# Side-chain swaps in a minibinder against a Roadblock/LAMTOR2 protein

The target was a bacterial Roadblock/LAMTOR2 domain-containing protein.

Target sequence: MSFRERLKNIVEQVDGAIGALIMGYDGIPIDECILPDVSLDVQLLAVEYATLLKEIKRTVDVLKTGGMEEVSISTGELRVVIRALNEEFFLVLLMVKDGNFGLGRYLLRLNASVFREMLQD

Starting binder sequence: HNYRPLTQEAIDEYGERFLKIYNAAAKVLEKEFGVEHLPNMSGKRYREFMTGLKDIFEKVVQDGQKLLADEGYSKLQIKKILKSFRQRLDAQ

Backbone model:
């Protein structure tokens, strides 16, 4: 099963999901699944979030309490869940504000190990 | 479909090629914004300029992903090549 197929399965299971990405802290995605007719500039959003997450990761690493595992961002219209995979890559799930946030968090955590395995070939 | 073998030479060549494309587009944007007058640039105009640079980066990545897929590289190989571009961009 490809990166895109696994991302698609997550998006399909989460009510209110708009899309999902697997990407690096350098702002470069490996793959993505975004629902049609989404007006949001997902690629620009990904670059912005990668920059932010790199700084969060650096801050967390300084504290030596364990690595960054999860970040969520709620705005007026969106909720974003981010799950760290390894030192280089993370998952992003985007949903509408009323989306199933709990299921989204659960599915990212559940699938993290398989994505880590795919990243190692 | 068997993926094309990825060499370090190809990583370096594509990384430099994408950097040149980025820099050419960035130079046009700099001229449009009059970057030589940075002390006079408002906070709003500076943010617009920085957003424009991020849009250029995104387009180079998107175009590069399509180009490299057409050349027969896998998603992970494409990521390695584009990482070279990003590293070169950060270094300049």
């Amino acid at each position: 099963m490809s990166f895109r197929e696994r991302l698609k399965n997550i998006v399909e299971q989460v009510d209110g999901a708009i899309g999902a990405l697997i990407m690096g802290y350098d702002g470069i995605p490996i793959d993505e699944c975004i629902l049609p007719d989404v007006s949001l500039d997902v690629q620009l959003l990904a670059v912005e979030y990668a920059t932010l997450l790199k700084e969060i990761k650096r801050t967390v690493d300084v504290l030596k309490t364990g690595g960054m595992e999860e970040v969520s961002i709620s705005t007026g219209e969106l909720r974003v869940v981010i799950r760290a995979l390894n030192e280089e890559f993370f998952l992003v799930l985007l949903m509408v504000k009323d989306g199933n946030f709990g299921l989204g968090r659960y599915l990212l955590r559940l699938n993290a190990s398989v994505f880590r395995e795919m990243l190692q070939d | 479909h068997n993926y094309r073998p990825l060499t370090q030479e190809a990583i370096d060549e594509y990384g430099e090629r994408f950097l040149k494309i980025y820099n050419a587009a960035a130079k046009v944007l700099e001229k449009e914004f009059g970057v030589e007058h940075l002390p006079n640039m408002s906070g709003k105009r500076y943010r617009e300029f920085m957003t424009g640079l991020k849009d250029i980066f995104e387009k180079v990545v998107q175009d590069g992903q399509k180009l490299l897929a057409d050349e027969g590289y896998s998603k992970l190989q494409i990521k390695k090549i584009l990482k070279s571009f990003r590293q070169r961009l950060d270094a300049q």

All structures and outcomes here came from computer prediction, and none was confirmed by experiment.

## Round 1: L76Y

Swapping L76 for tyrosine in the binder's third helix ranked lower than the starting design. Neither version could be placed reliably on the target, so no contacts explained the drop. The starting design remained the parent sequence, the best so far and the base for the next swap.

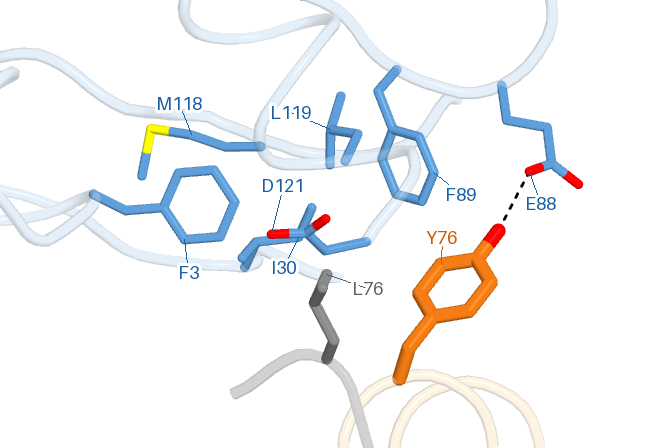
L76Y near target F3, L119 and D121, with the old side chain in gray, the new one in orange and target residues in blue. Throughout, dashed lines are the polar contacts of just the one model drawn; the description keeps to bonds found in a majority of the models.

## Round 2: L82Q and K83I

Together, L82Q and K83I weakened predicted binding. They made a hydrophobic position in helix 3 polar and its charged neighbor hydrophobic. With the binder's placement still uncertain, the loss could not be traced to a contact or to either swap, and both were dropped.

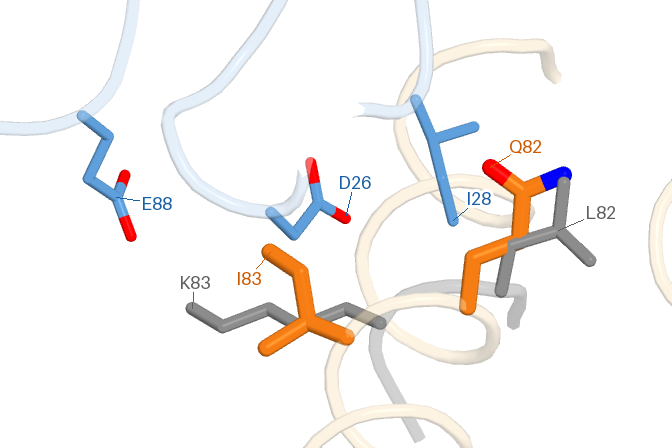
L82Q and K83I beside target D26, I28 and E88.

## Round 3: K75H and K83E

The pair K75H and K83E ranked below the parent sequence. Replacing these helix 3 lysines made the binder more negative, which may have been unhelpful against a target rich in acidic residues, but there was no trustworthy model of the complex to check this against.

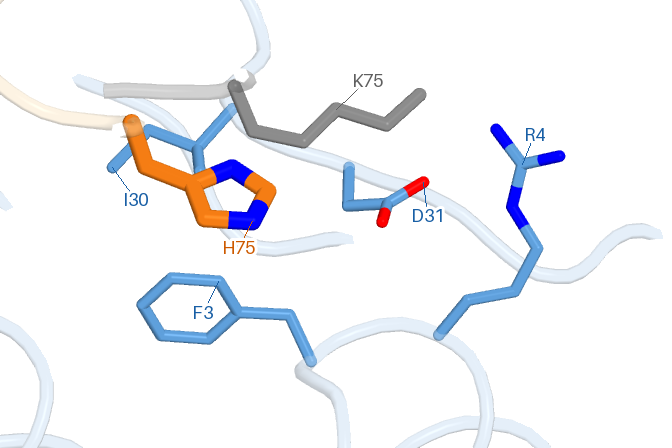
K75H with target F3, R4, I30 and D31.

## Round 4: F57S and K75I

Combining F57S in helix 2 with K75I in helix 3 gave weaker predicted binding. The binder lost an aromatic ring and a positive charge, but its position on the target remained unresolved, leaving the cause open. The parent sequence stayed as it was.

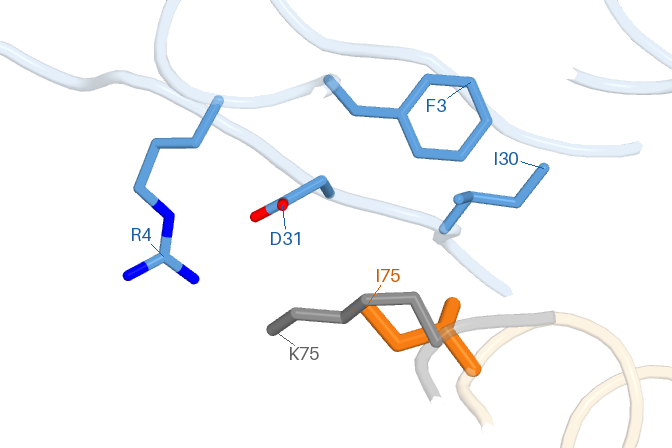
K75I with target F3, R4, I30 and D31.

## Round 5: E58I

E58I, in helix 2, ranked far higher and became the new parent sequence. The binder now took up a well-defined position, with I58 resting against target Q43, L44 and V47. This stretch of target helix offered a largely nonpolar surface. Covering it with a charged glutamate would mean stripping water from the carboxylate for little return, so the branched hydrocarbon of isoleucine was probably a much better match.

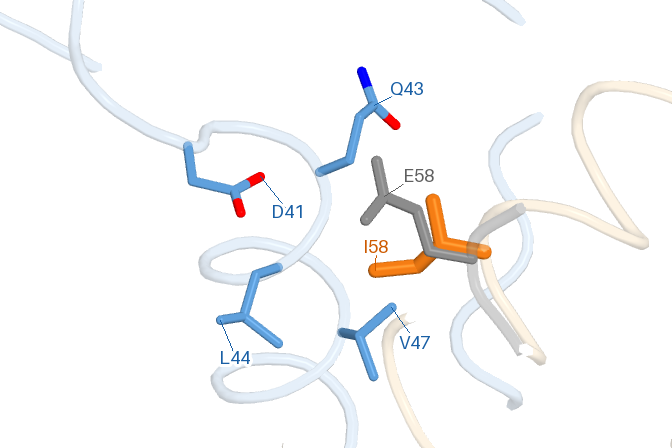
E58I facing target D41, Q43, L44 and V47.

## Round 6: K54T and L82F

With K54T and L82F, predicted binding was far weaker, and neither swap was kept. In helix 2, binder K54 had lain against target L44 and E48, forming a salt bridge with the latter. Threonine touched target L44 and V47 but gave up that charge pair. At binder position 82, phenylalanine met target I28 as leucine had. The lost bridge, the bulkier ring or both could have been responsible.

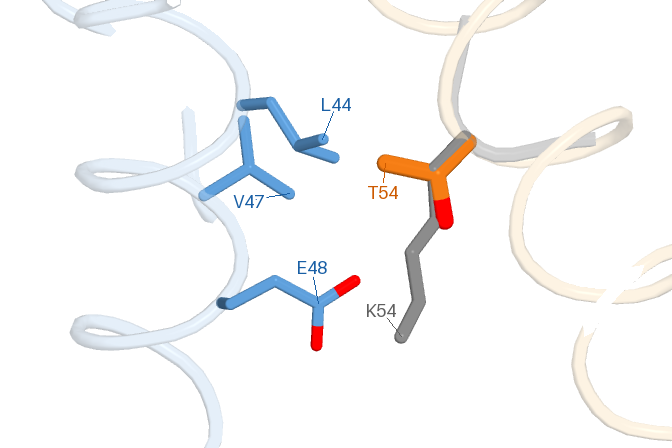
K54T beside target L44, V47 and E48.

## Round 7: L82I and K83R

The swaps L82I and K83R ranked far lower. In the parent sequence, binder L82 touched target I28 and binder K83 formed a salt bridge with target E88. The variant no longer had a dependable placement, so its contacts could not be compared. Both swaps preserved chemical class, a reminder that seemingly conservative changes still alter shape and reach.

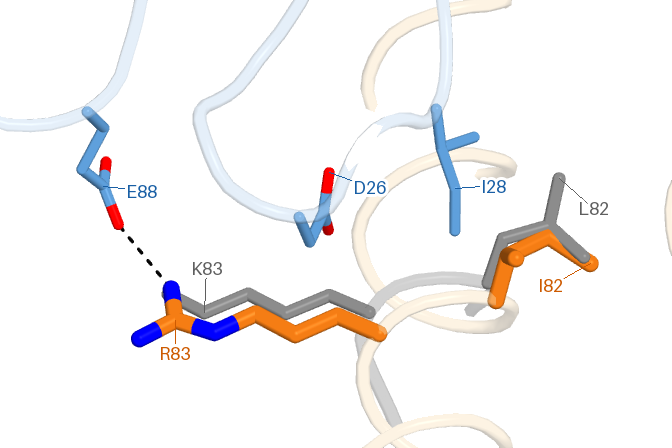
L82I and K83R near target D26, I28 and E88.

## Round 8: F57L

Predicted binding weakened with F57L. The phenylalanine in helix 2 had reached both target I28, in a loop, and target V47, in a helix, whereas leucine made no consistent contact with the target. Binder R86 gained a contact with target I28, but that apparently did not make up for the missing ring. F57 was retained.

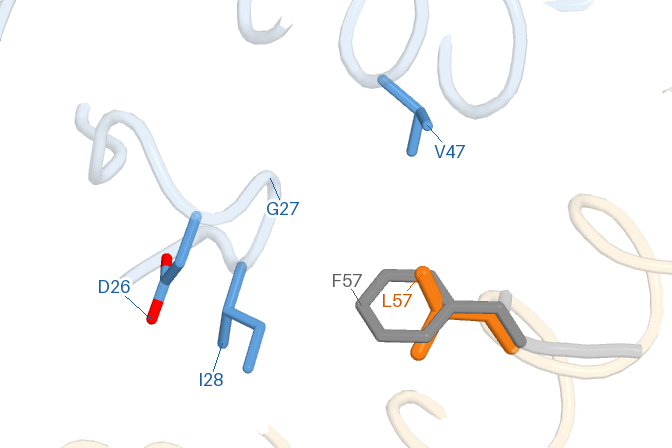
F57L with target D26, G27, I28 and V47.

## Round 9: K54H and F57N

Introducing K54H and F57N sent the design far below the parent sequence, and its position on the target became uncertain. The swaps removed both the lysine that paired with target E48 and the ring that lay against target I28 and V47. Either loss plausibly loosened helix 2's hold, though their shares could not be separated.

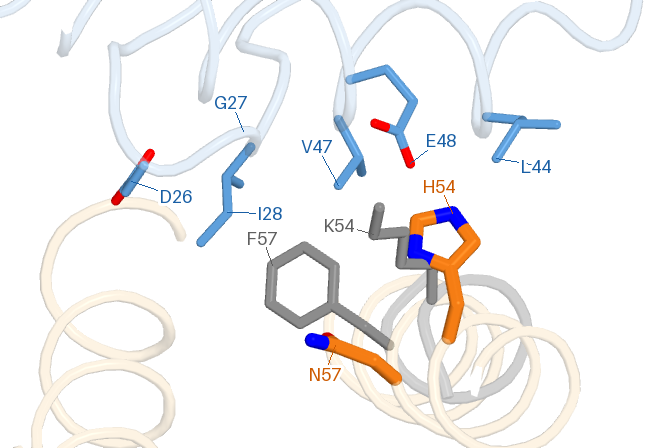
K54H and F57N near target I28, L44, V47 and E48.

## Round 10: K79Y and R86K

K79Y and R86K, both in helix 3, strengthened predicted binding and joined E58I in the parent sequence. Binder K79 had formed a salt bridge with target D26 while touching target I28, I30 and F89. Tyrosine kept those hydrophobic partners, also lay against target G24 and D26, and replaced the bridge with a hydrogen bond to D26. A ring tipped with a hydroxyl seemed well suited to this mixed surface.

Binder R86 had hydrogen-bonded to the backbone of target D26 but sat close to the binder's own positive K54. Lysine instead settled against target D26 and I28. Since the swaps arrived together, the gain belonged to the pair.

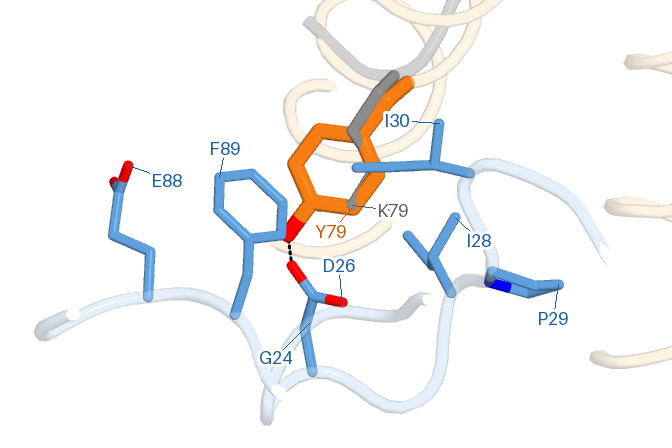
K79Y among target G24, D26, I28, I30 and F89.

## Round 11: Y79M

Y79M ranked far lower than the updated parent sequence. Methionine still touched target I28, I30 and F89, but lost target G24 and D26, including the hydrogen bond. Binder K86 also came away from target I28. This single swap suggested that hydrophobic contact alone fell short of what tyrosine offered here.

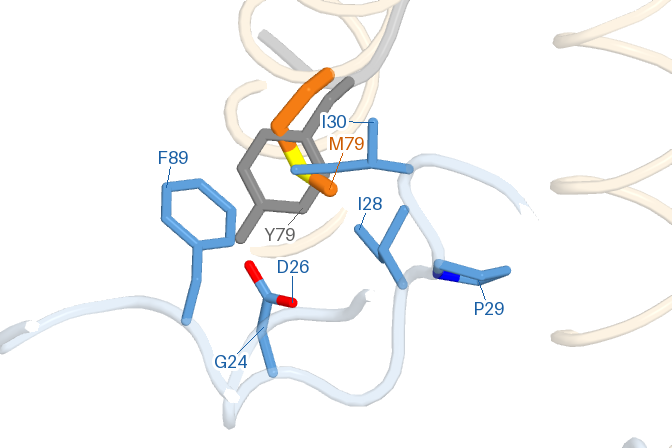
Y79M among target G24, D26, I28, I30 and F89.

## Round 12: I58D

The swap I58D made predicted binding far weaker. Where isoleucine had covered target Q43, L44 and V47, aspartate only grazed L44 and V47. The losses spread along helix 2: binder K54 left target L44, and binder F57 and V61 left target I28. Like the original glutamate, this acid appeared poorly matched to the nonpolar patch.

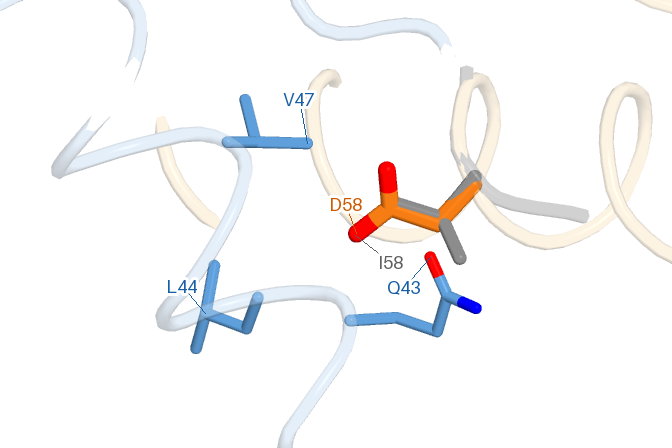
I58D facing target Q43, L44 and V47.

## Round 13: I58H

I58H ranked lower than the parent sequence. Histidine held on to target Q43 but not L44 or V47, and binder F57 and V61 again lost target I28. The penalty was smaller than for aspartate, perhaps because a polar but mostly uncharged ring was easier to accommodate than an acid. Isoleucine stayed.

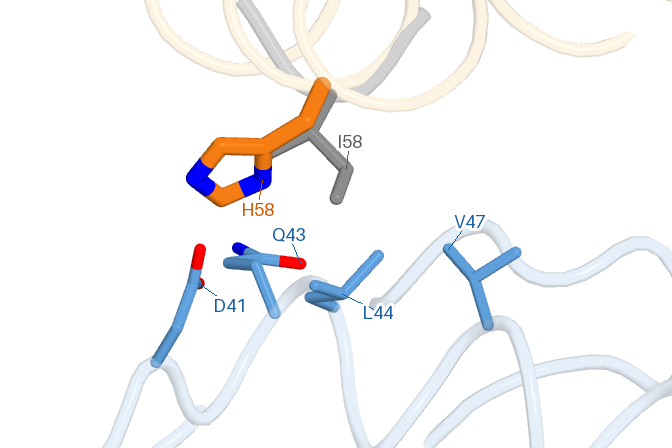
I58H facing target D41, Q43, L44 and V47.

## Round 14: L82Y

Far weaker predicted binding followed L82Y. Tyrosine touched target I28 just as leucine had, but binder V61 lost its own contact with that residue. The larger side chain may have crowded the spot where helices 2 and 3 met the target loop, although the contacts only partly explained so large a drop.

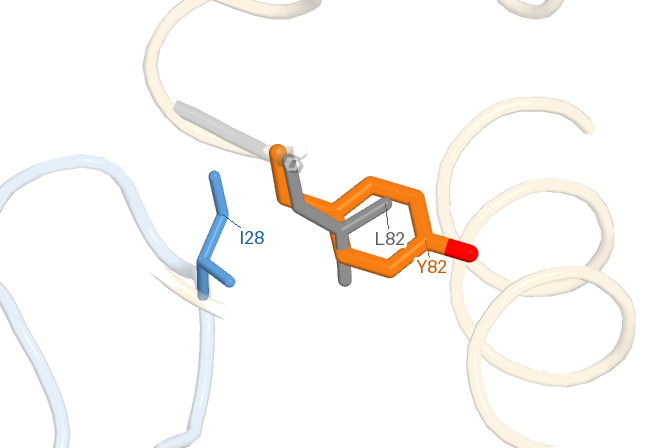
L82Y beside target I28.

## Round 15: K75N and Y79K

Pairing K75N with Y79K lowered the ranking. Binder K75 had rested on target F3 and D31, with a salt bridge to D31; asparagine instead hydrogen-bonded to target D31 and the backbone of target I30. The restored binder K79 regained its bridge to target D26 but did not touch target G24, and binder K86 lost target I28. The new polar contacts apparently did not offset these losses, and neither swap was kept.

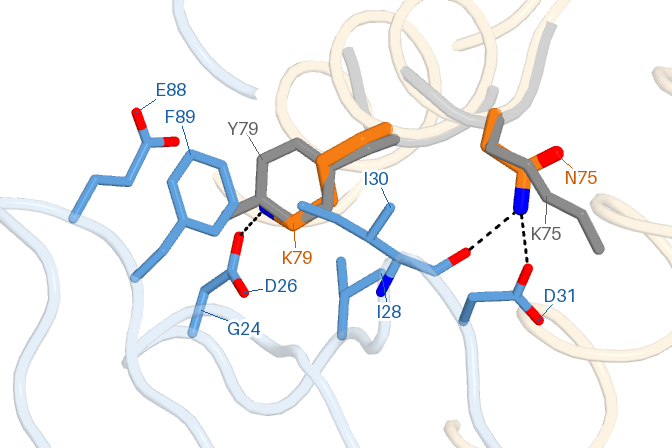
K75N and Y79K with target G24, D26, I28, I30, D31 and F89.

## Round 16: K54H

On its own, K54H weakened predicted binding. Histidine preserved the contact with target L44 and hydrogen-bonded to target E48, but the salt bridge was gone. This suggested that lysine's long reach and full positive charge served the target glutamate better than a hydrogen bond alone.

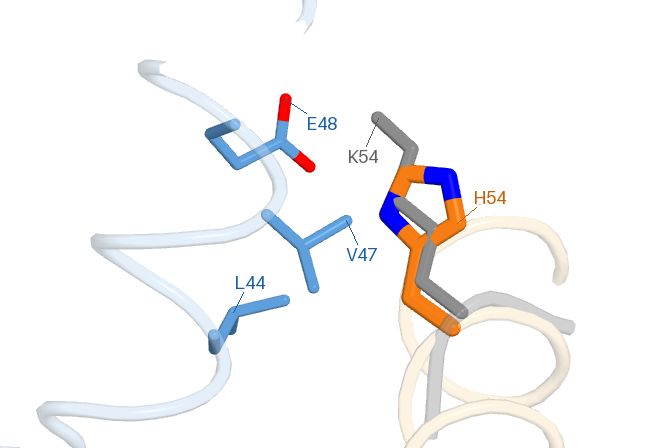
K54H beside target L44, V47 and E48.

## Round 17: Y79E and K83N

The variant carrying Y79E and K83N ranked far lower. Glutamate still touched target I28, I30 and F89, but put a negative charge beside target D26, where tyrosine had made a hydrogen bond. Binder K83 had by now only brushed target D26, I28 and E88, and asparagine added a hydrogen bond to D26. Elsewhere, binder F57 and K86 lost target I28, and binder K75 lost target F3. Charge repulsion was a likely contributor, though neither swap was tested alone.

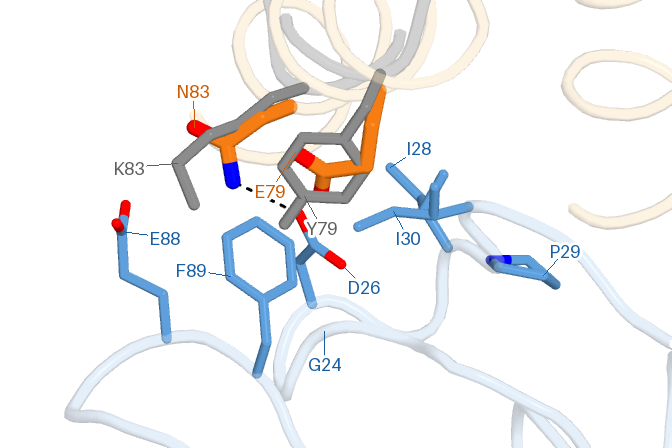
Y79E and K83N near target D26, I28, I30, E88 and F89.

## Round 18: L76I

L76I left the ranking essentially unchanged, so the parent sequence stood. Isoleucine kept leucine's contacts with target F3 and L119 and lost the one with target D121, which suggested that the hydrophobic partners mattered more here.

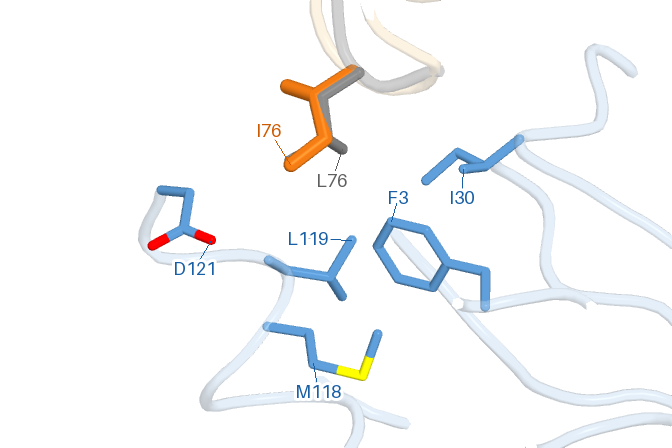
L76I near target F3, L119 and D121.

## What the predictions favored

The best design overall came from round 10 and carried E58I, K79Y and R86K. It ranked far higher than the start and had a confidently predicted interface.

Final binder sequence: HNYRPLTQEAIDEYGERFLKIYNAAAKVLEKEFGVEHLPNMSGKRYREFMTGLKDIFIKVVQDGQKLLADEGYSKLQIYKILKSFKQRLDAQ

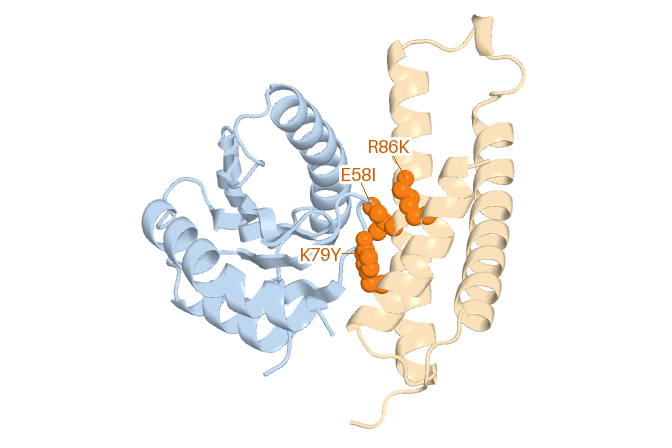
The final complex, with the target in pale blue, the binder in pale orange and the side chains from E58I, K79Y and R86K as orange spheres.

On binder helix 2, the predictions favored a hydrophobic isoleucine at 58 against target Q43, L44 and V47, a lysine at 54 to pair with target E48, and an aromatic ring at 57. Target I28 was a hub, surrounded by binder F57, V61, Y79, L82 and K86.

On binder helix 3, they favored tyrosine at 79, covering target I28, I30 and F89 while hydrogen-bonding to target D26, and leucine at 82. Position 76 accepted leucine or isoleucine against target F3 and L119. Binder K75 paired with target D31 and binder K86 lay along the target loop, though neither was changed alone.

The predictions argued against acidic or polar side chains at binder position 58, a negative charge near target D26, a purely hydrophobic methionine at 79, a bulky ring at 82, and giving up the charge at 54 or the ring at 57.